# Mutating a minibinder against holo-[acyl-carrier-protein] synthase

Target, holo-[acyl-carrier-protein] synthase from Clostridia: MLIGADILDLERIKIIERKKSILCRLFTPLELESTVKLNYREKIITLGSMLAAKEAVAKALGTGFTDTIGTQDIQIIINENGERKIEFLNTAKSFADELGVTEAHLTIDTENKLVVALVALERGFFI

Starting binder: MKTLKIKVKNLSMAYMLLKALLDAAEEEENKRPGAGGLSFEIEIIEGDRVVYKSEIKSLADLKEFLSKIAKELQ

Predicted complex (target, then binder):
Amino acid sequence: MLIGADILDLERIKIIERKKSILCRLFTPLELESTVKLNYREKIITLGSMLAAKEAVAKALGTGFTDTIGTQDIQIIINENGERKIEFLNTAKSFADELGVTEAHLTIDTENKLVVALVALERGFFI
Amino acid sequence: MKTLKIKVKNLSMAYMLLKALLDAAEEEENKRPGAGGLSFEIEIIEGDRVVYKSEIKSLADLKEFLSKIAKELQ
């Protein structure tokens, strides 16, 4: 089992949100689309949750973000019931497959001005 | 206060998640020394039961909680 965690200050997200070029670099089009109807507070929390989750995933993979695996390669889907899912894209998908990742678990919560993300990746070829 | 609920299959998973959380908290403290911000309760849940619980107001509290879990793994 591969484990990663991240803690992120939402003030950082307020700065990022003001600049569209940074948003488009850090988040996928689908992730940004999911924030369109949110009020400002909800948008900041959602963007922070997704970024903290991406960072936690990169730590769990053991790579961090590199030239090969970036924030666009890890997509976070948040559905209407608040369930969050990790989707590996492009090079991250290939790398997760090489590691034998079969299932991903994501826990995210917000406290004060912080977001906490916890990731557990199950592996099928380890006992 | 907010409660961070961590669902685990076993105590070994709880240890690994809490260690990763401690490492992330230390990274954040290094970026902004003395900024604080840790103020939550952690519940470790196995199945539908809370098996461990701790109030975390500092890195020291988190380290102590992790140490408690480590002793239970013996």

All structures and binding outcomes here were computed, not measured.

## Trial 1: M13V, L21I

Both mutations fell in the binder's first helix, where M13 rested against target M1 and L21 against target I7 and L118. Their predicted effect on binding was detrimental, so the starting binder remained the best design so far.

V13 still reached target M1, but I21 kept only L118. Isoleucine branches closer to the backbone than leucine and may have been the wrong shape to span both target residues, though M13V could also have contributed.

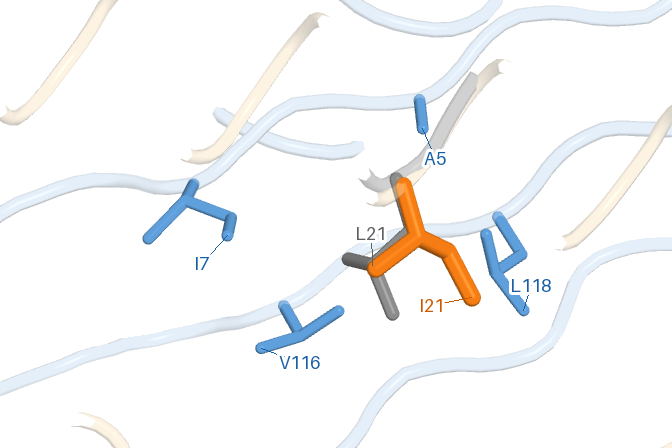
L21I near target A5, I7, V116 and L118, with the old side chain in gray, the new one in orange and target residues in blue. These views use one predicted model apiece and draw its polar contacts as dashes; a bond that most other predictions lack is treated as absent in the text.

## Trial 2: L21E, F40N

Binder L21 lay against target I7 and L118, and F40, on the second strand, against target E111. Predicted binding after these mutations was sharply reduced, and both were dropped.

The model could not place this variant reliably. Burying a carboxylate among hydrophobic side chains is costly, making L21E a plausible cause, but the aromatic ring at 40 disappeared too.

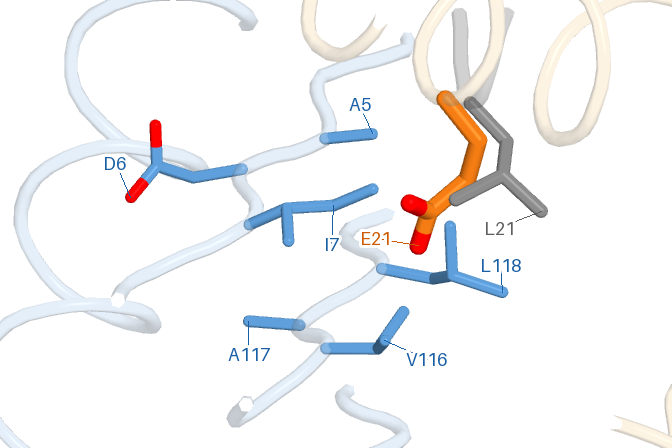
L21E near target I7, V116 and L118, with the variant laid onto the earlier design's pose.

## Trial 3: K2S, K9R, S39T

Three binder loop residues changed. K2 had a salt bridge to target D109, a hydrogen bond to the T110 backbone and contact with E111. K9 paired with target E122, and S39 grazed target E111. The mutant was predicted to outbind the best design so far and replaced it.

S2 hydrogen-bonded to target D109 and made a backbone hydrogen bond to E111. R9 kept the salt bridge, T39 brushed target E111 and N112, and binder L4 gained contact with target L118. No single mutation could be credited.

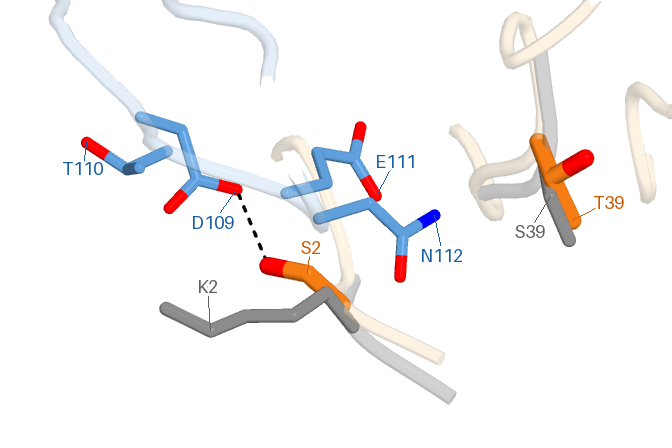
K2S and S39T beside target D109, T110, E111 and N112.

## Trial 4: E28K, F40Y

Binder E28, in the first helix, touched target I7 but sat near the like-charged D9, while F40 now only skimmed target E111. The computed effect on binding was favorable, and both mutations were carried forward.

K28 lay against target I7 and L114. Y40 hydrogen-bonded to target D109 and contacted D109, E111 and V116. Binder A24 and L38 also reached target I7, although L4 lost L118. Removing a repulsion and adding a hydrogen bond could each have helped.

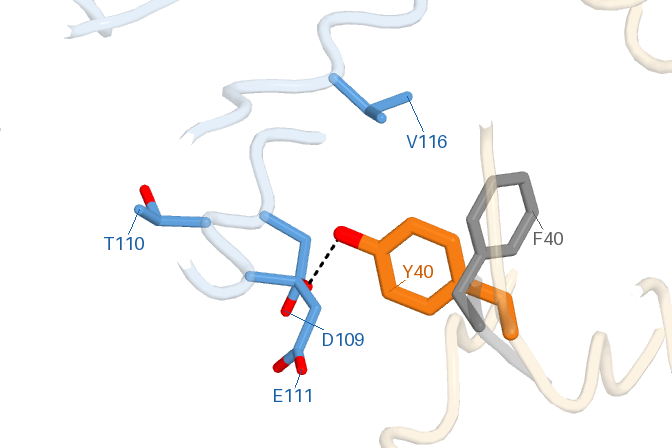
F40Y among target D109, T110, E111 and V116.

## Trial 5: R9H, L38Y

In the binder's loops, R9 formed a salt bridge with target E122 and L38 leaned on target I7. Modelled binding fell steeply after these mutations, and neither was kept.

H9, shorter and mostly uncharged, made no lasting target contact. Y38 met target L114 instead of I7. Binder A24 lost I7 and Y40 lost D109, despite new hydrogen bonds from binder S2 and T3. The bulkier ring may have shifted the binder, compounding the lost salt bridge.

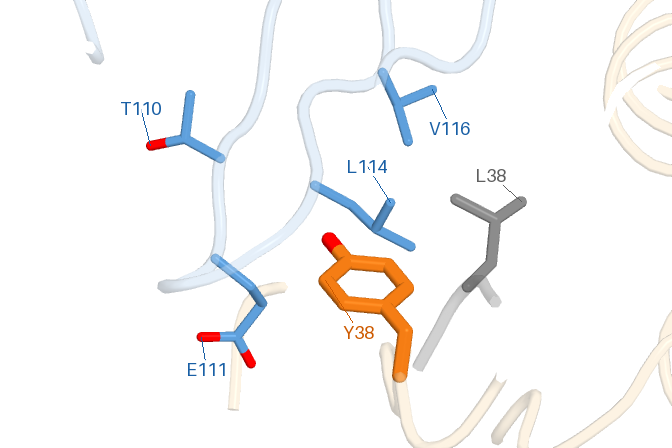
L38Y near target E111, L114 and V116, with the old binder laid onto the new pose.

## Trial 6: M13K, L17Q

In the first helix, binder M13 touched target M1 and L17 touched target I3. The mutant was predicted to fall far short of the best design so far and was discarded.

K13 kept M1 and added a salt bridge to target E122, but Q17 only grazed target I3, L118 and A120. Binder L38 lost target I7, and Y40 lost its hydrogen bond. A polar amide probably suited this hydrophobic patch poorly, and the new charge pair evidently did not compensate.

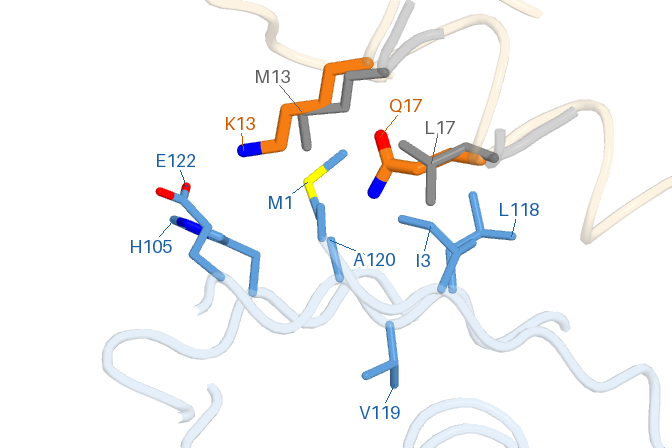
M13K and L17Q near target M1, I3, L118, A120 and E122.

## Trial 7: L17V, A20Y, E27D

Along the same binder helix, L17 touched target I3 and A20 sat against target G4. E27 paired with target K59 while lying close to the acidic D6. The predicted effect was strongly detrimental, and all three mutations were dropped.

No dependable bound structure emerged. An alanine facing a glycine suggests a close approach to the target backbone, with little room for tyrosine. The shorter D27 might also have struggled to reach K59.

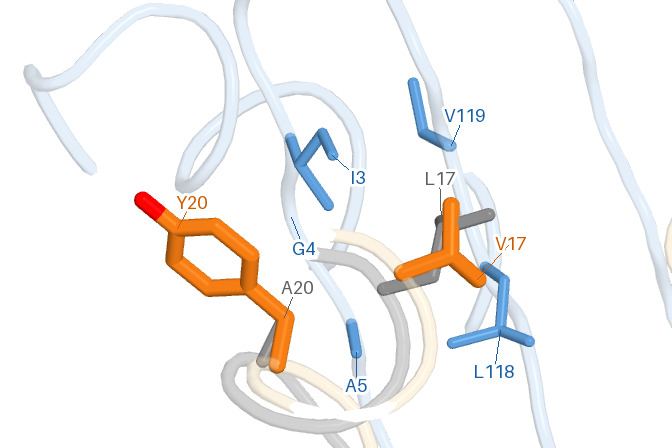
A20Y and L17V near target I3, G4, A5 and L118.

## Trial 8: L17V, R32F

L17V returned at the target I3 contact, this time with a mutation of binder loop residue R32, which formed a salt bridge with target D9. Predicted binding was essentially unchanged, and the best design so far stood.

V17 touched target I3 and L118, while F32 had no consistent partner. Unless the two effects cancelled, a smaller hydrophobic residue sufficed at 17 and the salt bridge was dispensable. That pointed toward A20Y or E27D as the trouble in trial 7.

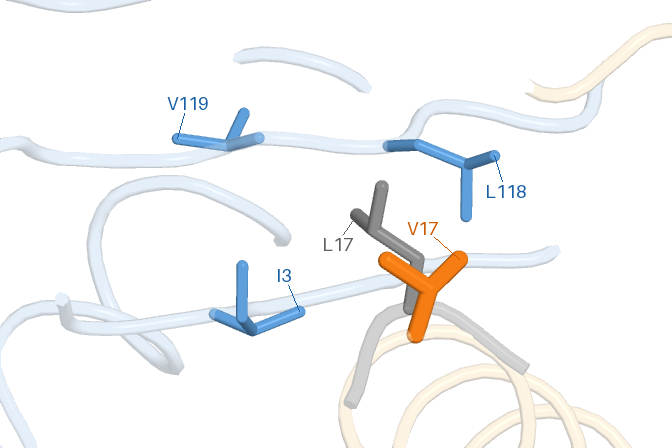
L17V beside target I3, L118 and V119.

## Trial 9: S2K, T39N

In the binder's loops, S2 contacted target E111 and T39 just brushed it. The mutant was computed to outbind the best design so far and took its place.

The restored K2 regained its salt bridge to target D109 and hydrogen bond to the T110 backbone, whereas N39 remained marginal. Lysine's fit to this acidic stretch was the likelier explanation, suggesting that trial 3 had gained for reasons other than K2S.

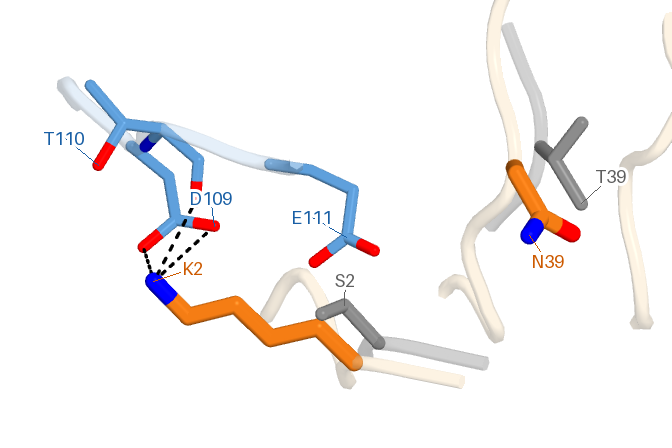
S2K and T39N beside target D109, T110 and E111.

## Trial 10: M16K, Y40L

Binder M16, in the first helix, covered target M1 and I3. Y40 hydrogen-bonded to target D109 and also touched E111 and V116. The modelled effect on binding was severely detrimental, so neither mutation stayed.

K16 kept only I3, and L40 only E111. Binder K2 traded its hydrogen bond to target T110 for one to E111. Leucine lacks tyrosine's reach and hydroxyl, and lysine brought charge to a nonpolar patch, so both may have hurt.

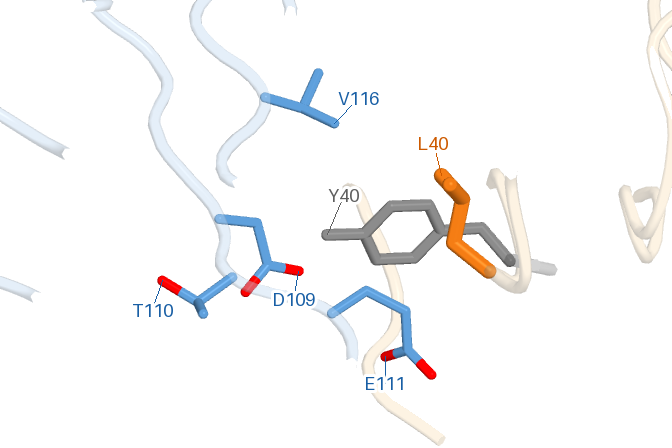
Y40L near target D109, T110, E111 and V116.

## Trial 11: A20V, K28Y

In the first helix, binder A20 lightly touched target I3, G4 and A5, and K28 lay along target I7 and L114. Predicted binding dropped greatly after these mutations, and they were set aside.

The binder's position became uncertain. Even valine may have been too large at 20, or a rigid ring may have failed where the flexible lysine had fitted.

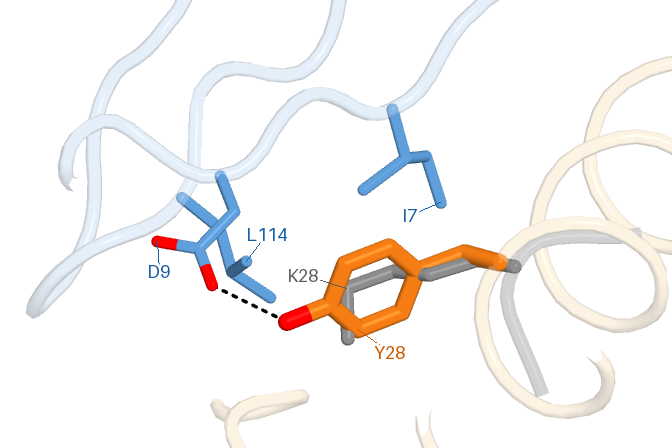
K28Y near target I7, D9 and L114.

## Trial 12: A20L, L38K, Y40H

Binder A20 skimmed target I3 through A5, L38 touched target I7, and Y40 engaged target D109, E111 and V116. The mutant was predicted to underperform the best design so far by a wide margin and was not kept.

No trustworthy complex was obtained. Crowding at 20, a charge beside target I7 and the missing tyrosine hydroxyl were all possible causes.

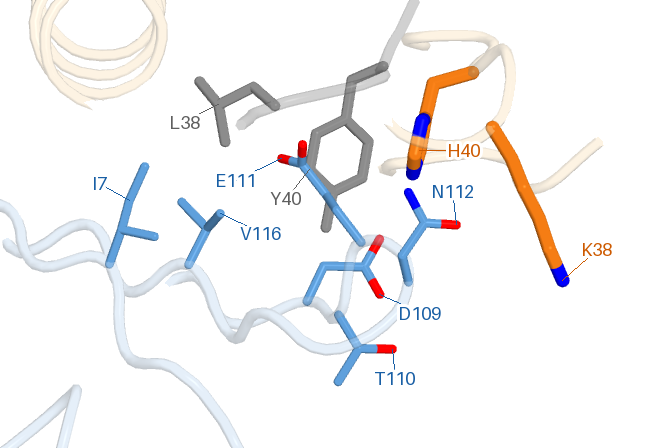
Y40H and L38K near target I7, D109, E111 and V116.

## Trial 13: L4Y, L17F, A20N

Binder L4, on the first strand, touched target D109. In the helix, L17 met target I3, and A20 grazed target I3 through A5. The computed effect was highly detrimental, and the mutations were dropped.

Again the binding mode was unresolved. Enlarging both 17 and 20, a helical turn apart, could have pushed the helix off the target strand. The contribution of L4Y remained unknown.

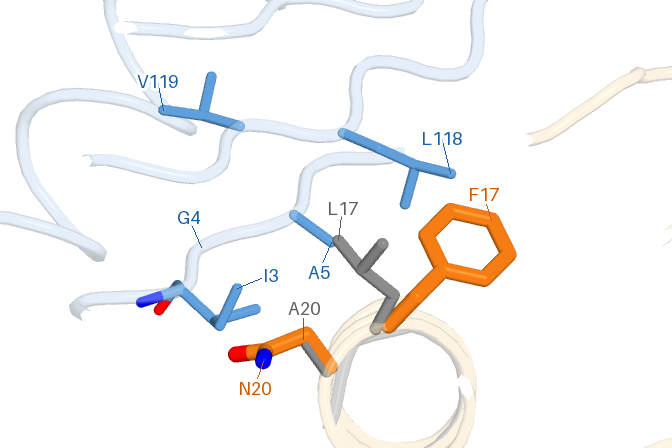
L17F and A20N near target I3, G4, A5 and L118, with the variant laid onto the earlier design's pose.

## Trial 14: R9K, K28E, F65L

In this comparison, binder R9 only brushed target M1 and E122, and K28 contacted target I7 and L114. F65, in the second helix, had no persistent target contact. Predicted binding after the mutations was much reduced, and none was retained.

K9 touched target M1 and paired with E122. E28 lost both hydrophobic contacts and sat near target D9, while Y40's hydrogen bond moved from target D109 to the E111 backbone. Repulsion at 28 was consistent with trial 4, although L65, still away from the target, might have disturbed the binder's fold.

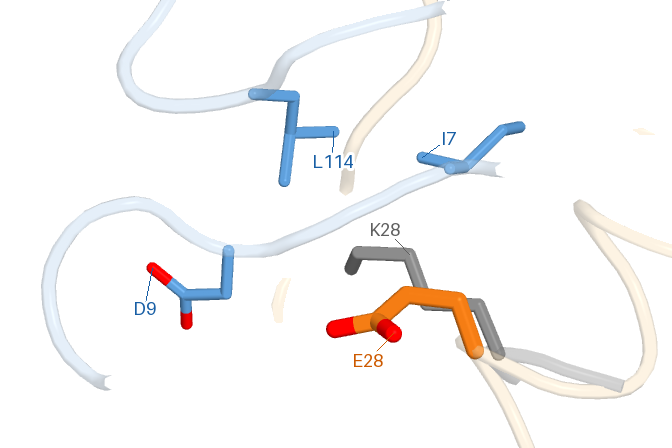
K28E near target I7, D9 and L114.

## Trial 15: L4F, K7P

On the binder's first strand, L4 touched target D109, and K7 had no regular partner on the target. The mutant was predicted to outbind the best design so far and became the new one.

F4 spread across target T107, D109, V116 and L118, and binder K2 added contact with target E111. P7 only grazed target T107. The ring's broader coverage of the sheet probably drove the gain, though proline might also have altered the backbone.

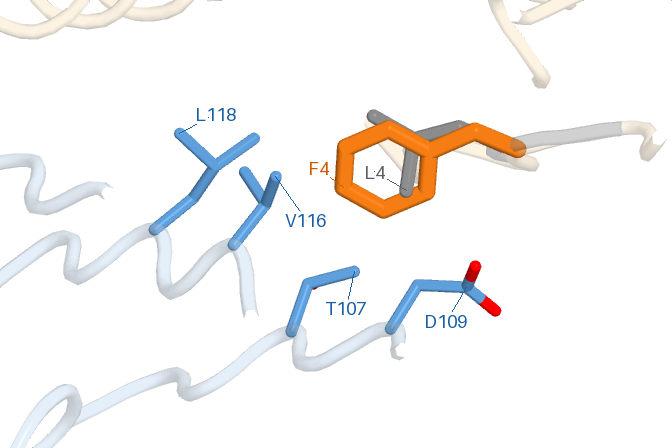
L4F against target T107, D109, V116 and L118.

## Trial 16: R9K, E55K

Binder R9 formed a salt bridge with target E122, while E55, on the binder's third strand, made no sustained target contact. The predicted effect on binding was neutral, and the best design so far was retained.

K9 preserved the bridge and K55 stayed out of the interface. Either long basic residue appeared adequate at 9, making R9K an unlikely cause of the loss in trial 14.

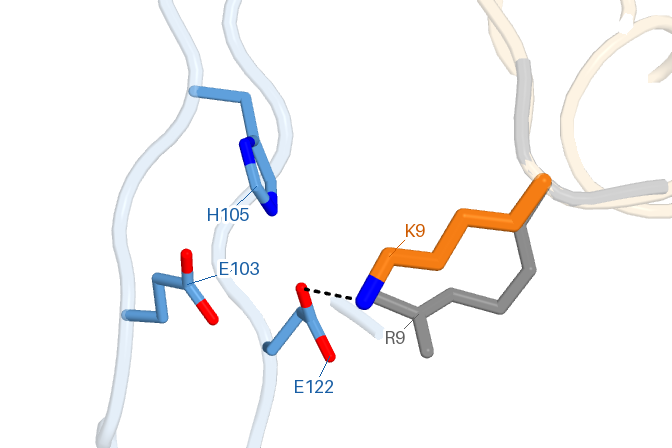
R9K near target E103, H105 and E122.

## Trial 17: P7K, A24R, R32H

Binder P7 skimmed target T107, A24 in the first helix nestled against target A5, D6 and I7, and R32 paired with target D9. Modelled binding was drastically reduced, and the mutations were discarded.

The complex could not be modelled with confidence. Earlier designs had tolerated K7, and trial 8 had tolerated losing R32, so arginine crowding alanine's snug site was the leading suspect.

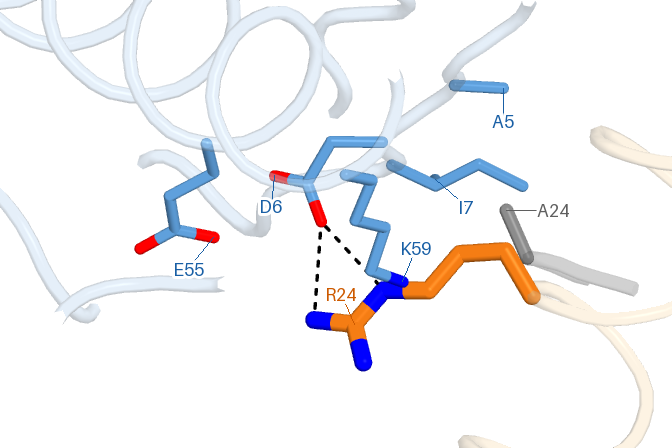
A24R near target A5, D6, I7, E55 and K59.

## What this target wants from a binder

The best design overall came from trial 15 and was predicted, with a confidently modelled interface, to bind far better than the start. Its net mutations were L4F, K7P, K9R, E28K, S39N and F40Y.

Final binder: MKTFKIPVRNLSMAYMLLKALLDAAEEKENKRPGAGGLNYEIEIIEGDRVVYKSEIKSLADLKEFLSKIAKELQ

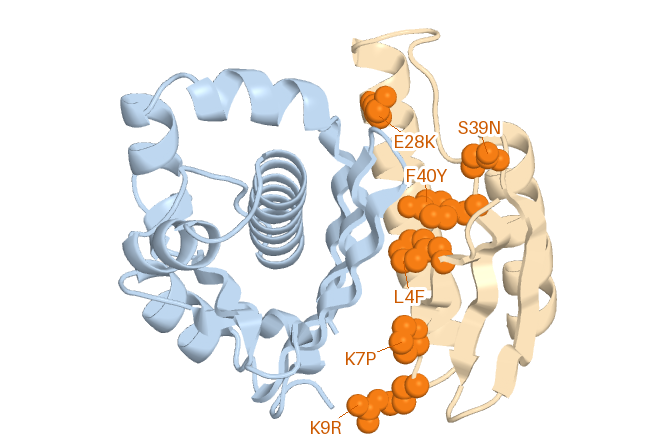
The whole final complex, with the target in pale blue, the binder in pale orange and side chains that differ from the start as orange spheres.

The predictions favored hydrophobic coverage of the target's strands. Binder M13, M16 and L17 covered target M1 and I3, with valine apparently acceptable at 17. L21 spanned target I7 and L118, I6 and L38 backed it up, and F4 covered the sheet from target T107 to L118. Tyrosine at 40 offered both a ring for target V116 and a hydrogen bond to D109.

Around that core, the predictions favored basic residues near the target's acidic ones: K2 for D109, arginine or lysine at 9 for E122, and lysine rather than glutamate at 28, near D9. Binder E27 paired with target K59, while the R32 salt bridge looked optional.

The predictions argued against enlarging binder A20 or A24, putting polar or charged residues at 16, 17, 21 or 38, and replacing Y40 with something smaller. Every trial changed several residues at once, so these preferences remain inferences.